The surface that the nanobody covered on its target, a phosphoribosyl transferase from Parvularculaceae, consisted mostly of loops bordered by helices. It offered a mixture of exposed backbone, aromatic rings and charged side chains. All structures and binding effects described here were inferred by computation, and none was observed experimentally.

The target sequence, possibly one domain of the protein, was: MKLADKLLAFADAKPVVYALPRGGLPVAEEAAKRLHAPLDIILVRKLGAPGHEELAIGAIVDGAAPVTILHKDIIAELGVSEAYIEKTKKAALEEIERRRALYMKDRPPVSPKDRTVIIVDDGLATGATMEAAATAMRKAGAAKIVVAVPVAPEEAVRDLAKIADEVIAVATPSPFWSVGGWYQSFPQLTDDDVVETLARHHAQTPSNEDRNTP

The starting nanobody sequence was: QVQLQESGGGLVQAGGSLRLSCAASGRTFGFWQFGWFRQAPGKEREFVAAIRLRSGTTYDADSVKGRFAISRDNAKNTVYLQMNSLKPEDTAVYYCAAQNLGDGDSVSGLEEYWGQGTQVTVSS

Backbone model:
Amino acid sequence: MKLADKLLAFADAKPVVYALPRGGLPVAEEAAKRLHAPLDIILVRKLGAPGHEELAIGAIVDGAAPVTILHKDIIAELGVSEAYIEKTKKAALEEIERRRALYMKDRPPVSPKDRTVIIVDDGLATGATMEAAATAMRKAGAAKIVVAVPVAPEEAVRDLAKIADEVIAVATPSPFWSVGGWYQSFPQLTDDDVVETLARHHAQTPSNEDRNTP
Amino acid sequence: QVQLQESGGGLVQAGGSLRLSCAASGRTFGFWQFGWFRQAPGKEREFVAAIRLRSGTTYDADSVKGRFAISRDNAKNTVYLQMNSLKPEDTAVYYCAAQNLGDGDSVSGLEEYWGQGTQVTVSS
Repeated sequence: MKLADKLLAFADAKPVVYALPRGGLPVAEEAAKRLHAPLDIILVRKLGAPGHEELAIGAIVDGAAPVTILHKDIIAELGVSEAYIEKTKKAALEEIERRRALYMKDRPPVSPKDRTVIIVDDGLATGATMEAAATAMRKAGAAKIVVAVPVAPEEAVRDLAKIADEVIAVATPSPFWSVGGWYQSFPQLTDDDVVETLARHHAQTPSNEDRNTP
Repeated sequence: QVQLQESGGGLVQAGGSLRLSCAASGRTFGFWQFGWFRQAPGKEREFVAAIRLRSGTTYDADSVKGRFAISRDNAKNTVYLQMNSLKPEDTAVYYCAAQNLGDGDSVSGLEEYWGQGTQVTVSS
């Protein structure tokens, strides 16, 4: 995998690899294996606008202290009430907790604090989910944030460079339109596929690093 | 469900101008991009121009850079292709396309929609 080759530069930093499920997990697994690094997930749940759930007014990202990211300009423009935001946040957090328990079972989360973190997805369509994840990692005290994807538009790479310390994209097609070839390399994943991948990596890499991580 | 309808094609002399319209039925969302493609007889469909609705960022193929400009009217849910300094090699069926990029969760399974096409013929 060409992405994993580019990530070998971080091997000595003892990085932690975080996948954006579901599509990011196979890519993240290969990277974590090549780096001999722990593998965890980041769950991001968008907060949809009232009546227009496809329009995100923010996101919640899981962690020891979940991080809420709000798009204040969109909230103000649409007049979204605080009561709606709170209800939507609560629902999103409940779903995040359910999915983490499903995927990770009783495996403890890997802390990003004072670590080099590598956040992986199968590609960035807009980068909005990755922006939320990177922001949450910064707030959680990551020492260095690396965003890593096989494919992304140049605009997303530039925007993420404002948040992350490094952004690695194997390809930045312009225009970002002929994406069928890129996507056909990654089969559609189910929840069971995610569970099996995480279990496989843990069994192969039950490292002292997991036991020694603060 | 999104349906796309192109209009504005026709016959024009070299050096002339034409504006294509692509009306989208359904909702316009911030995470969509729209594009124009063209296909001359016996050739593969090629990219012409694209616009990302949220950012307004535009992309042009090298073959049309400086001559064609893509734009949008969100109130009318319509995307335009302004074609100036037309050449005979611009003769093709022009297709509007739309792609729901989502909120960035994954690049897998992106939805894509195509119009029926409109003929542009540039005479010498």

Residues are numbered sequentially along each chain, without an antibody numbering scheme. At the start, the binder's third complementarity-determining loop, CDR3, lay along the target stretch from Asp122 to Thr129. CDR2 reached the target's Glu155, while CDR1, CDR3 and framework residues gathered around its Trp177. Each design was made by mutating the working design, the best binder so far, and was compared with it.

The first design changed tryptophan 32 to phenylalanine in CDR1, where the tryptophan had made no steady contact with the target. Predicted binding was improved, and this became the working design. Phe32 settled against the target's Ala125 and Thr126, and the pose shifted. The binder's Asp105 gained a backbone hydrogen bond with target Ala125, and its Phe29 met target His52, although some other contacts were lost. The smaller ring probably fitted a space that the indole could not use.

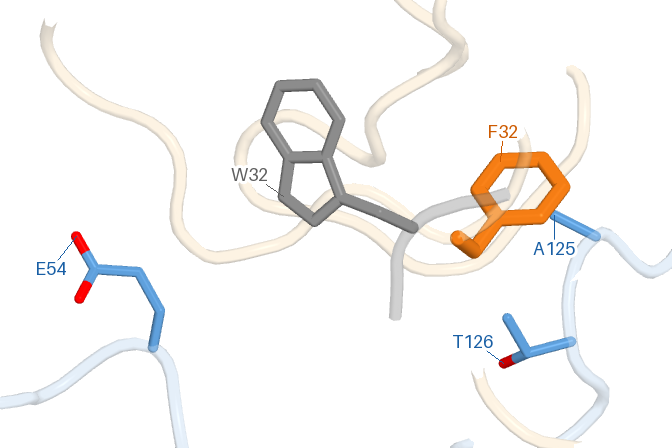
Tryptophan 32 to phenylalanine is shown near target Glu54, Ala125 and Thr126, with the old side chain gray, the new one orange and target residues blue. These views use one predicted model apiece and draw its polar contacts as dashes; the text counts only contacts that most of the models share.

The next design combined alanine 97 to phenylalanine with glutamine 99 to leucine. Both original CDR3 residues had rested against the target's Trp177. The pair ranked lower. Both replacements still touched Trp177, but the hydrogen bond to it from the binder's Glu112 disappeared. Extra hydrophobic bulk may have disturbed the arrangement around the indole, though neither mutation could be blamed individually.

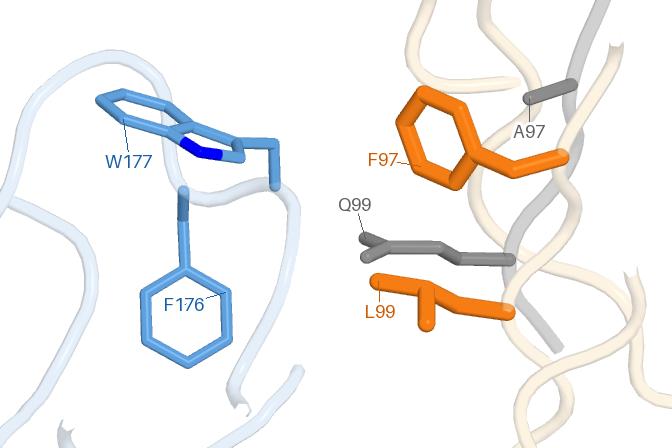
Alanine 97 to phenylalanine and glutamine 99 to leucine are shown with target Phe176 and Trp177.

Serine 106 to tyrosine and glutamate 112 to tyrosine were then made together in CDR3. The serine had only grazed the target's Asp121, Asp122 and Gly123, while the glutamate had hydrogen-bonded to its Trp177. Predicted binding was greatly reduced. The complex could not be modelled with confidence, so no new contacts could be read. Crowding at position 106 and loss of the carboxylate at 112 were both plausible causes.

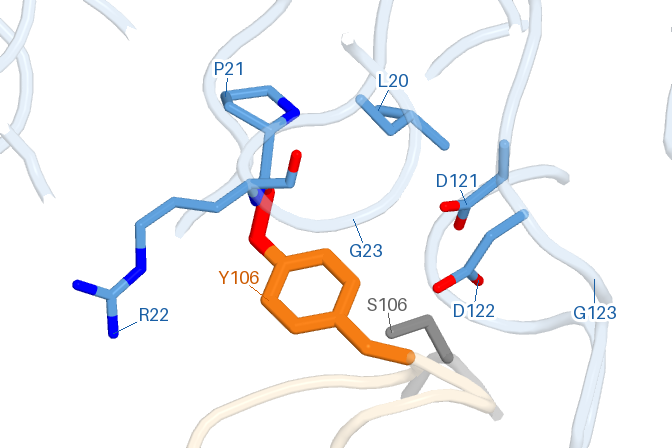
Serine 106 to tyrosine is shown near target Leu20 through Gly23 and Asp121 through Gly123.

In CDR1, phenylalanine 29 to leucine replaced a ring that had leaned on the target's His52. This was computed to be unfavorable. Leu29 found no lasting contact, suggesting that the reach or flat face of the ring was useful at this edge of the interface.

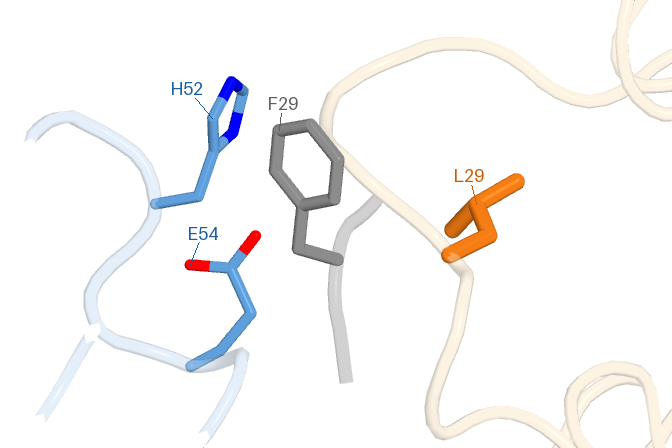
Phenylalanine 29 to leucine is shown with target His52 and Glu54.

Another design paired phenylalanine 32 to tryptophan with leucine 110 to alanine in CDR3. Phe32 had lain against the target's Ala125 and Thr126, and Leu110 had just brushed Ala125. The design ranked far lower, and no reliable pose emerged. Restoring tryptophan undid the earlier gain, but the starting binder had adopted a pose with that residue. Trimming Leu110 therefore probably added to the damage, perhaps by removing support for CDR3.

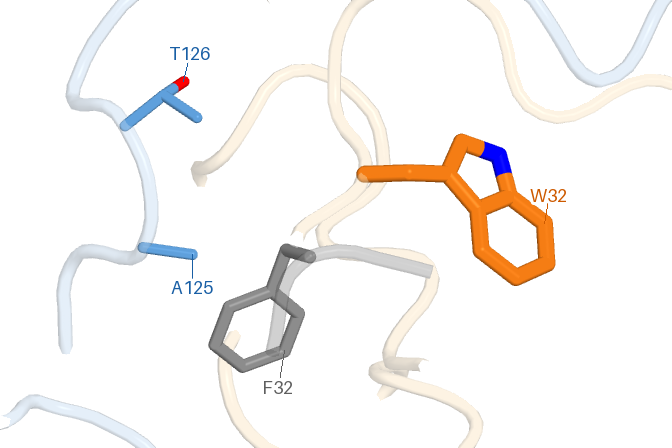
Phenylalanine 32 to tryptophan is shown beside target Ala125 and Thr126.

Tyrosine 59 to phenylalanine removed a hydroxyl from CDR2. The tyrosine had hydrogen-bonded to the target's Glu155 and packed against its Pro175. The mutation was predicted to strengthen binding and was carried forward. Phe59 made only glancing contact with target Ser174, and no new interaction appeared elsewhere, so the contacts did not explain the gain. A modelled hydrogen bond was evidently not always worth keeping.

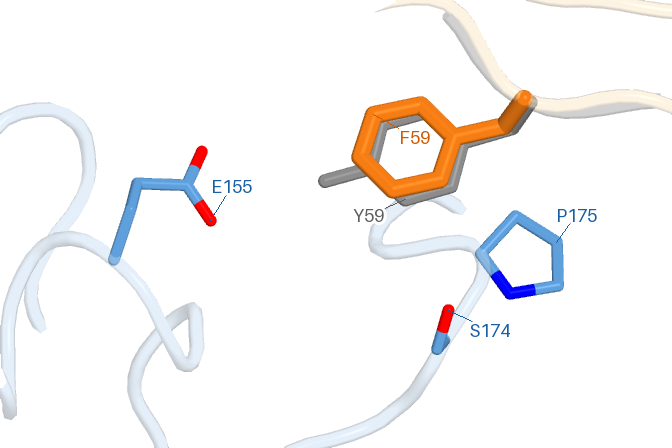
Tyrosine 59 to phenylalanine is shown with target Glu155, Ser174 and Pro175.

Also in CDR2, arginine 52 to lysine altered a residue that formed a salt bridge with the target's Glu155. Predicted binding was reduced. Lys52 kept the salt bridge, so charge alone did not seem sufficient. Arginine's longer reach and flat guanidinium group, which can donate hydrogen bonds in several directions, may have suited the site better.

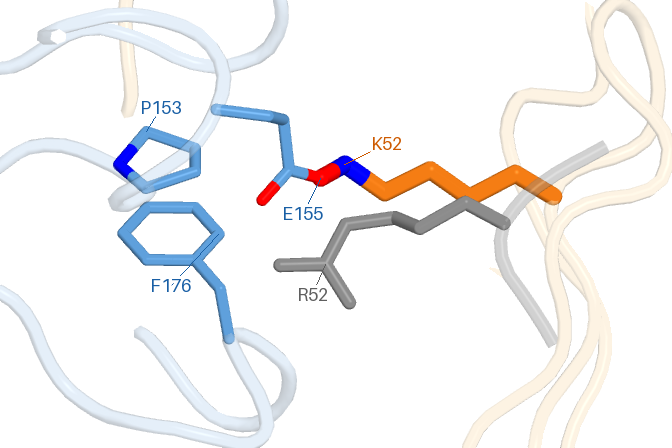
Arginine 52 to lysine is shown with target Pro153, Glu155 and Phe176.

Phenylalanine 32 to tyrosine added a hydroxyl to a ring that, in the current working design, touched the target's Ala125, Thr126 and Phe176. It was computed to be highly unfavorable. The pose shifted, Tyr32 lost steady contact with the target, and the binder's Leu110 came away from target Ala125. Together with the tryptophan result, this suggested a snug site with little room for a larger or more polar ring.

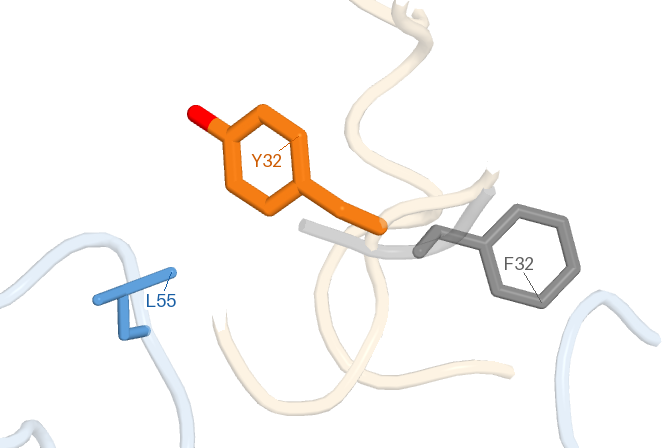
Phenylalanine 32 to tyrosine is shown near target Leu55, with the previous binder superimposed on the new pose.

Arginine 52 to asparagine put a short, neutral side chain in place of the salt-bridge partner of target Glu155. This design ranked much lower. Asn52 held no steady contact, and a new salt bridge between the binder's Arg27 and the target's Glu54 did not compensate. Lysine had kept the charge and cost less, so both charge and reach appeared to matter.

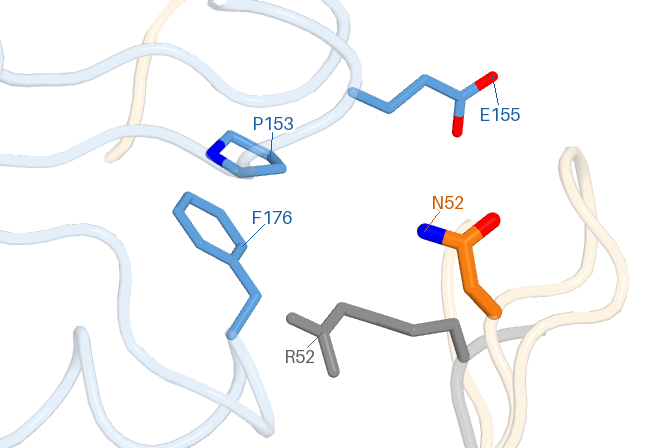
Arginine 52 to asparagine is shown with target Pro153, Glu155 and Phe176.

Glutamine 33 to asparagine shortened a CDR1 side chain by one methylene. The glutamine had hydrogen-bonded to the backbone of target Phe176 and rested against Trp177. The mutation was predicted to weaken binding substantially. Asn33 nevertheless kept both interactions, while contacts shifted at the binder's Phe29 and were lost at its Leu110. The shorter amide may have held its bond at the expense of the surrounding fit, but the contacts gave no clear account of so large a penalty.

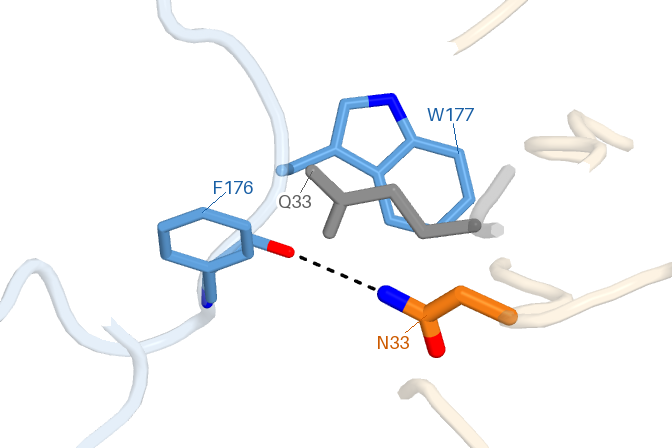
Glutamine 33 to asparagine is shown with target Phe176 and Trp177.

At the base of CDR3, alanine 97 to proline changed a small residue lying against the target's Trp177. Predicted binding was essentially unchanged, and the working design kept alanine. Pro97 touched the same indole, suggesting that another compact side chain could fit there without adding anything.

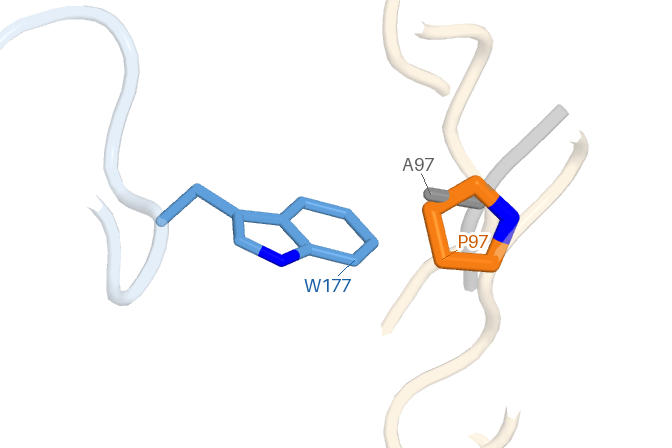
Alanine 97 to proline is shown beside target Trp177.

Serine 108 to valine replaced a CDR3 residue that had hydrogen-bonded to the target's Asp122 and touched its Tyr183. The design ranked lower. Val108 contacted both residues but could not make the side-chain hydrogen bond, and the neighboring Val107 lost its backbone bond to target Gly123. The branched side chain probably disturbed the loop while offering too little packing in return.

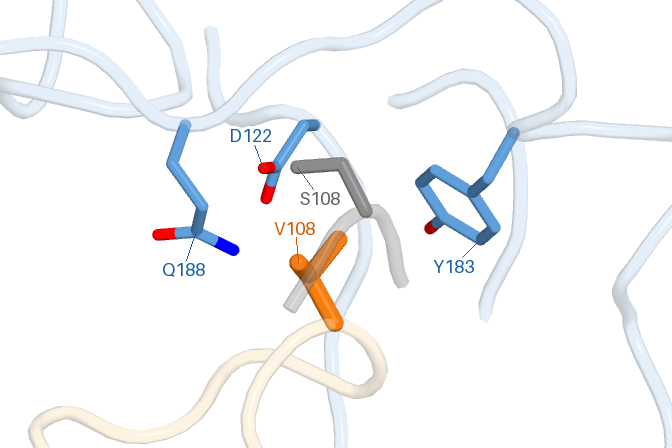
Serine 108 to valine is shown with target Asp122, Tyr183 and Gln188.

Serine 55 to arginine in CDR2 came together with leucine 110 to valine in CDR3. The serine had lacked a steady target contact, and the leucine had packed against target Ala125. The combination was computed to be favorable, and both mutations entered the working design. Arg55 formed a salt bridge with the target's Asp159, and Val110 lay against its Tyr183. The binder's Arg54 also paired with target Glu131, while Arg52 gained contacts with target Pro153 and the backbone of Ala125. Better charge matching along this acidic edge and repacking of CDR3 could each have helped, but their contributions were not separated.

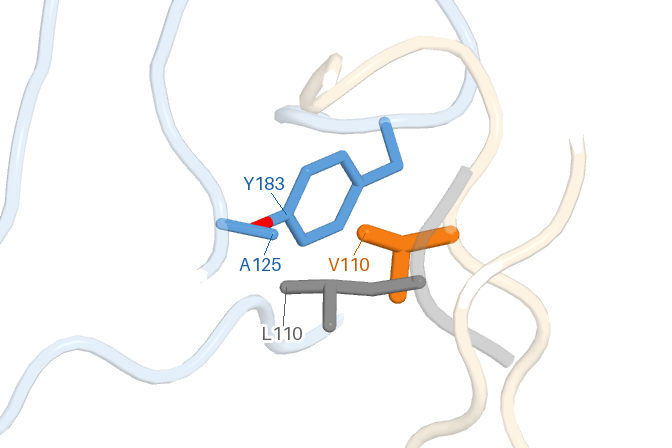
Leucine 110 to valine is shown with target Ala125 and Tyr183.

Serine 108 to phenylalanine was tried next. By then, the serine hydrogen-bonded to target Asp122, touched Phe186 and bonded through its backbone to Gln188. The design ranked about the same and was not adopted. In a shifted pose, Phe108 spread across the target's Asp122, Gly123, Val151, Val179, Gly180, Trp182 and Tyr183. The serine's hydrogen bonds were lost, as were some made by the binder's Arg52 and Thr57. Unlike valine, the ring may have buried enough surface to offset its costs.

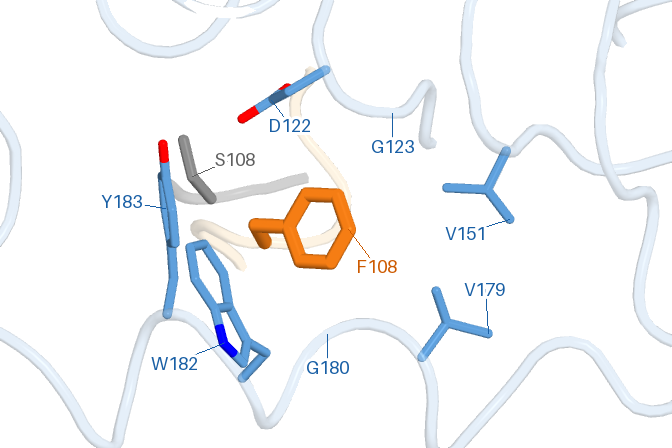
Serine 108 to phenylalanine is shown among target Asp122, Gly123, Val151, Val179, Gly180, Trp182 and Tyr183.

Alanine 98 to glutamine enlarged a CDR3 residue that had made only marginal contact with target Trp177. Predicted binding was reduced. Gln98 remained just as marginal, while the binder's Arg52 lost its hold on target Ala125 and Pro153, and its Thr57 lost a hydrogen bond to Glu155. The effect was probably indirect, perhaps arising from crowding at the base of the loop.

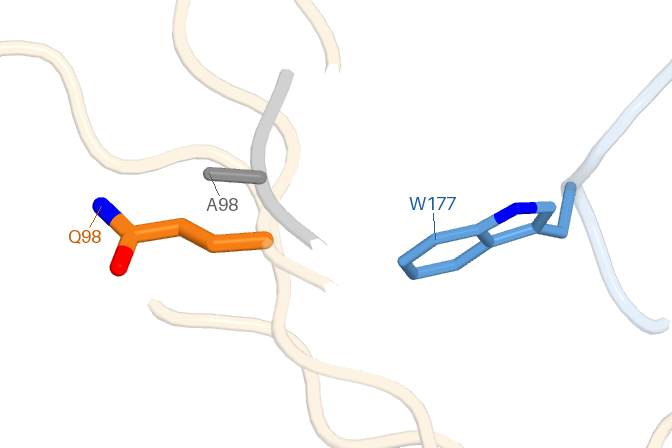
Alanine 98 to glutamine is shown near target Trp177.

Glutamine 99 to tryptophan introduced an indole where the glutamine had rested on the target's Trp177. It was predicted to weaken binding. Trp99 reached target Tyr183 as well as Trp177, but the binder's Ala97 and Glu112 both lost their contacts with Trp177. The Glu112 bond had also vanished in the design containing Leu99, suggesting that glutamine suited the arrangement here better than hydrophobic replacements did.

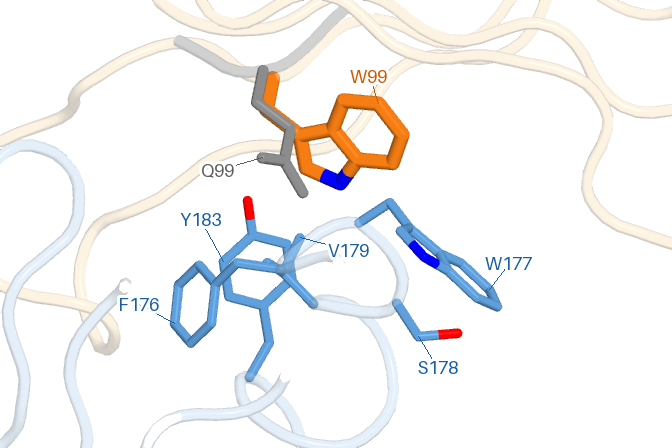
Glutamine 99 to tryptophan is shown with target Phe176 through Val179 and Tyr183.

Serine 108 to phenylalanine was also combined with glutamate 111 to lysine in CDR3. The serine had engaged the target's Asp122, Phe186 and Gln188, whereas the glutamate had no steady target contact. This design ranked lower. Phe108 packed against target Asp122, Gly123, Val151 and Tyr183, and Lys111 found no partner. Because phenylalanine alone had been roughly neutral, the charge reversal was the likely cause, possibly through an effect on the loop itself.

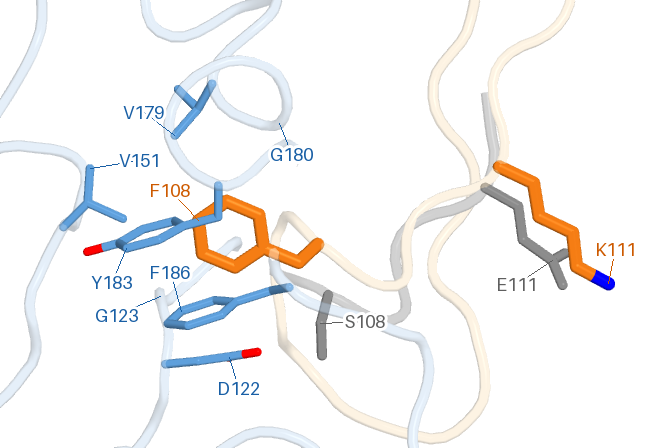
Serine 108 to phenylalanine and glutamate 111 to lysine are shown with target Asp122, Gly123, Val151, Val179, Gly180, Tyr183 and Phe186.

The best design overall carried tryptophan 32 to phenylalanine, serine 55 to arginine, tyrosine 59 to phenylalanine and leucine 110 to valine. It ranked far higher than the starting nanobody, and its interface was predicted with moderate confidence.

Its sequence was: QVQLQESGGGLVQAGGSLRLSCAASGRTFGFFQFGWFRQAPGKEREFVAAIRLRRGTTFDADSVKGRFAISRDNAKNTVYLQMNSLKPEDTAVYYCAAQNLGDGDSVSGVEEYWGQGTQVTVSS

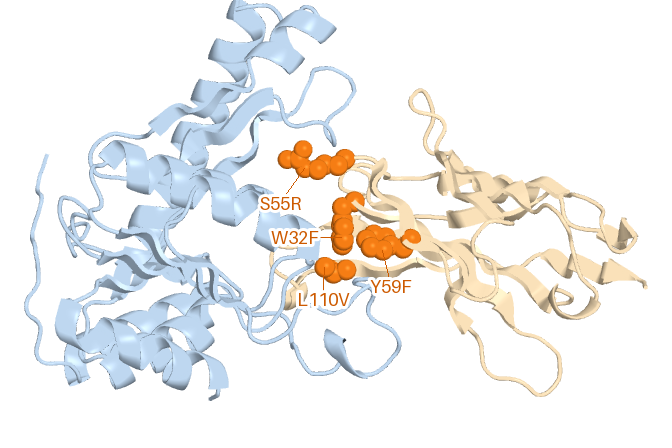
The whole final complex is shown with the target pale blue, the binder pale orange and side chains that differ from the start as orange spheres.

The predictions favored a binder that surrounded the target's Trp177 with Gln33, Phe37, Ala97, Gln99 and Glu112, and covered its Pro175 with Phe47 and Phe59. Against target Ala125 and Thr126, they preferred phenylalanine at binder position 32. The acidic edge formed by target Glu155, Glu131 and Asp159 was matched by arginines at binder positions 52, 54 and 55, respectively. In the modelled CDR3, Asp105 and Ser108 supplied hydrogen bonds along the target's Asp122 to Ala128 stretch, while Val107 and Val110 provided compact hydrophobic packing near its Tyr183.

The predictions disfavored larger rings at binder position 32, leucine at 29, shorter side chains at 33 or 52, valine at 108 and added bulk at 98 or 99. They also argued against paired tyrosines at 106 and 112, and probably against alanine at 110 or lysine at 111. Overall, they favored closely fitted side chains and long positive partners for the acidic edge, while extra contact surface alone brought no predicted gain.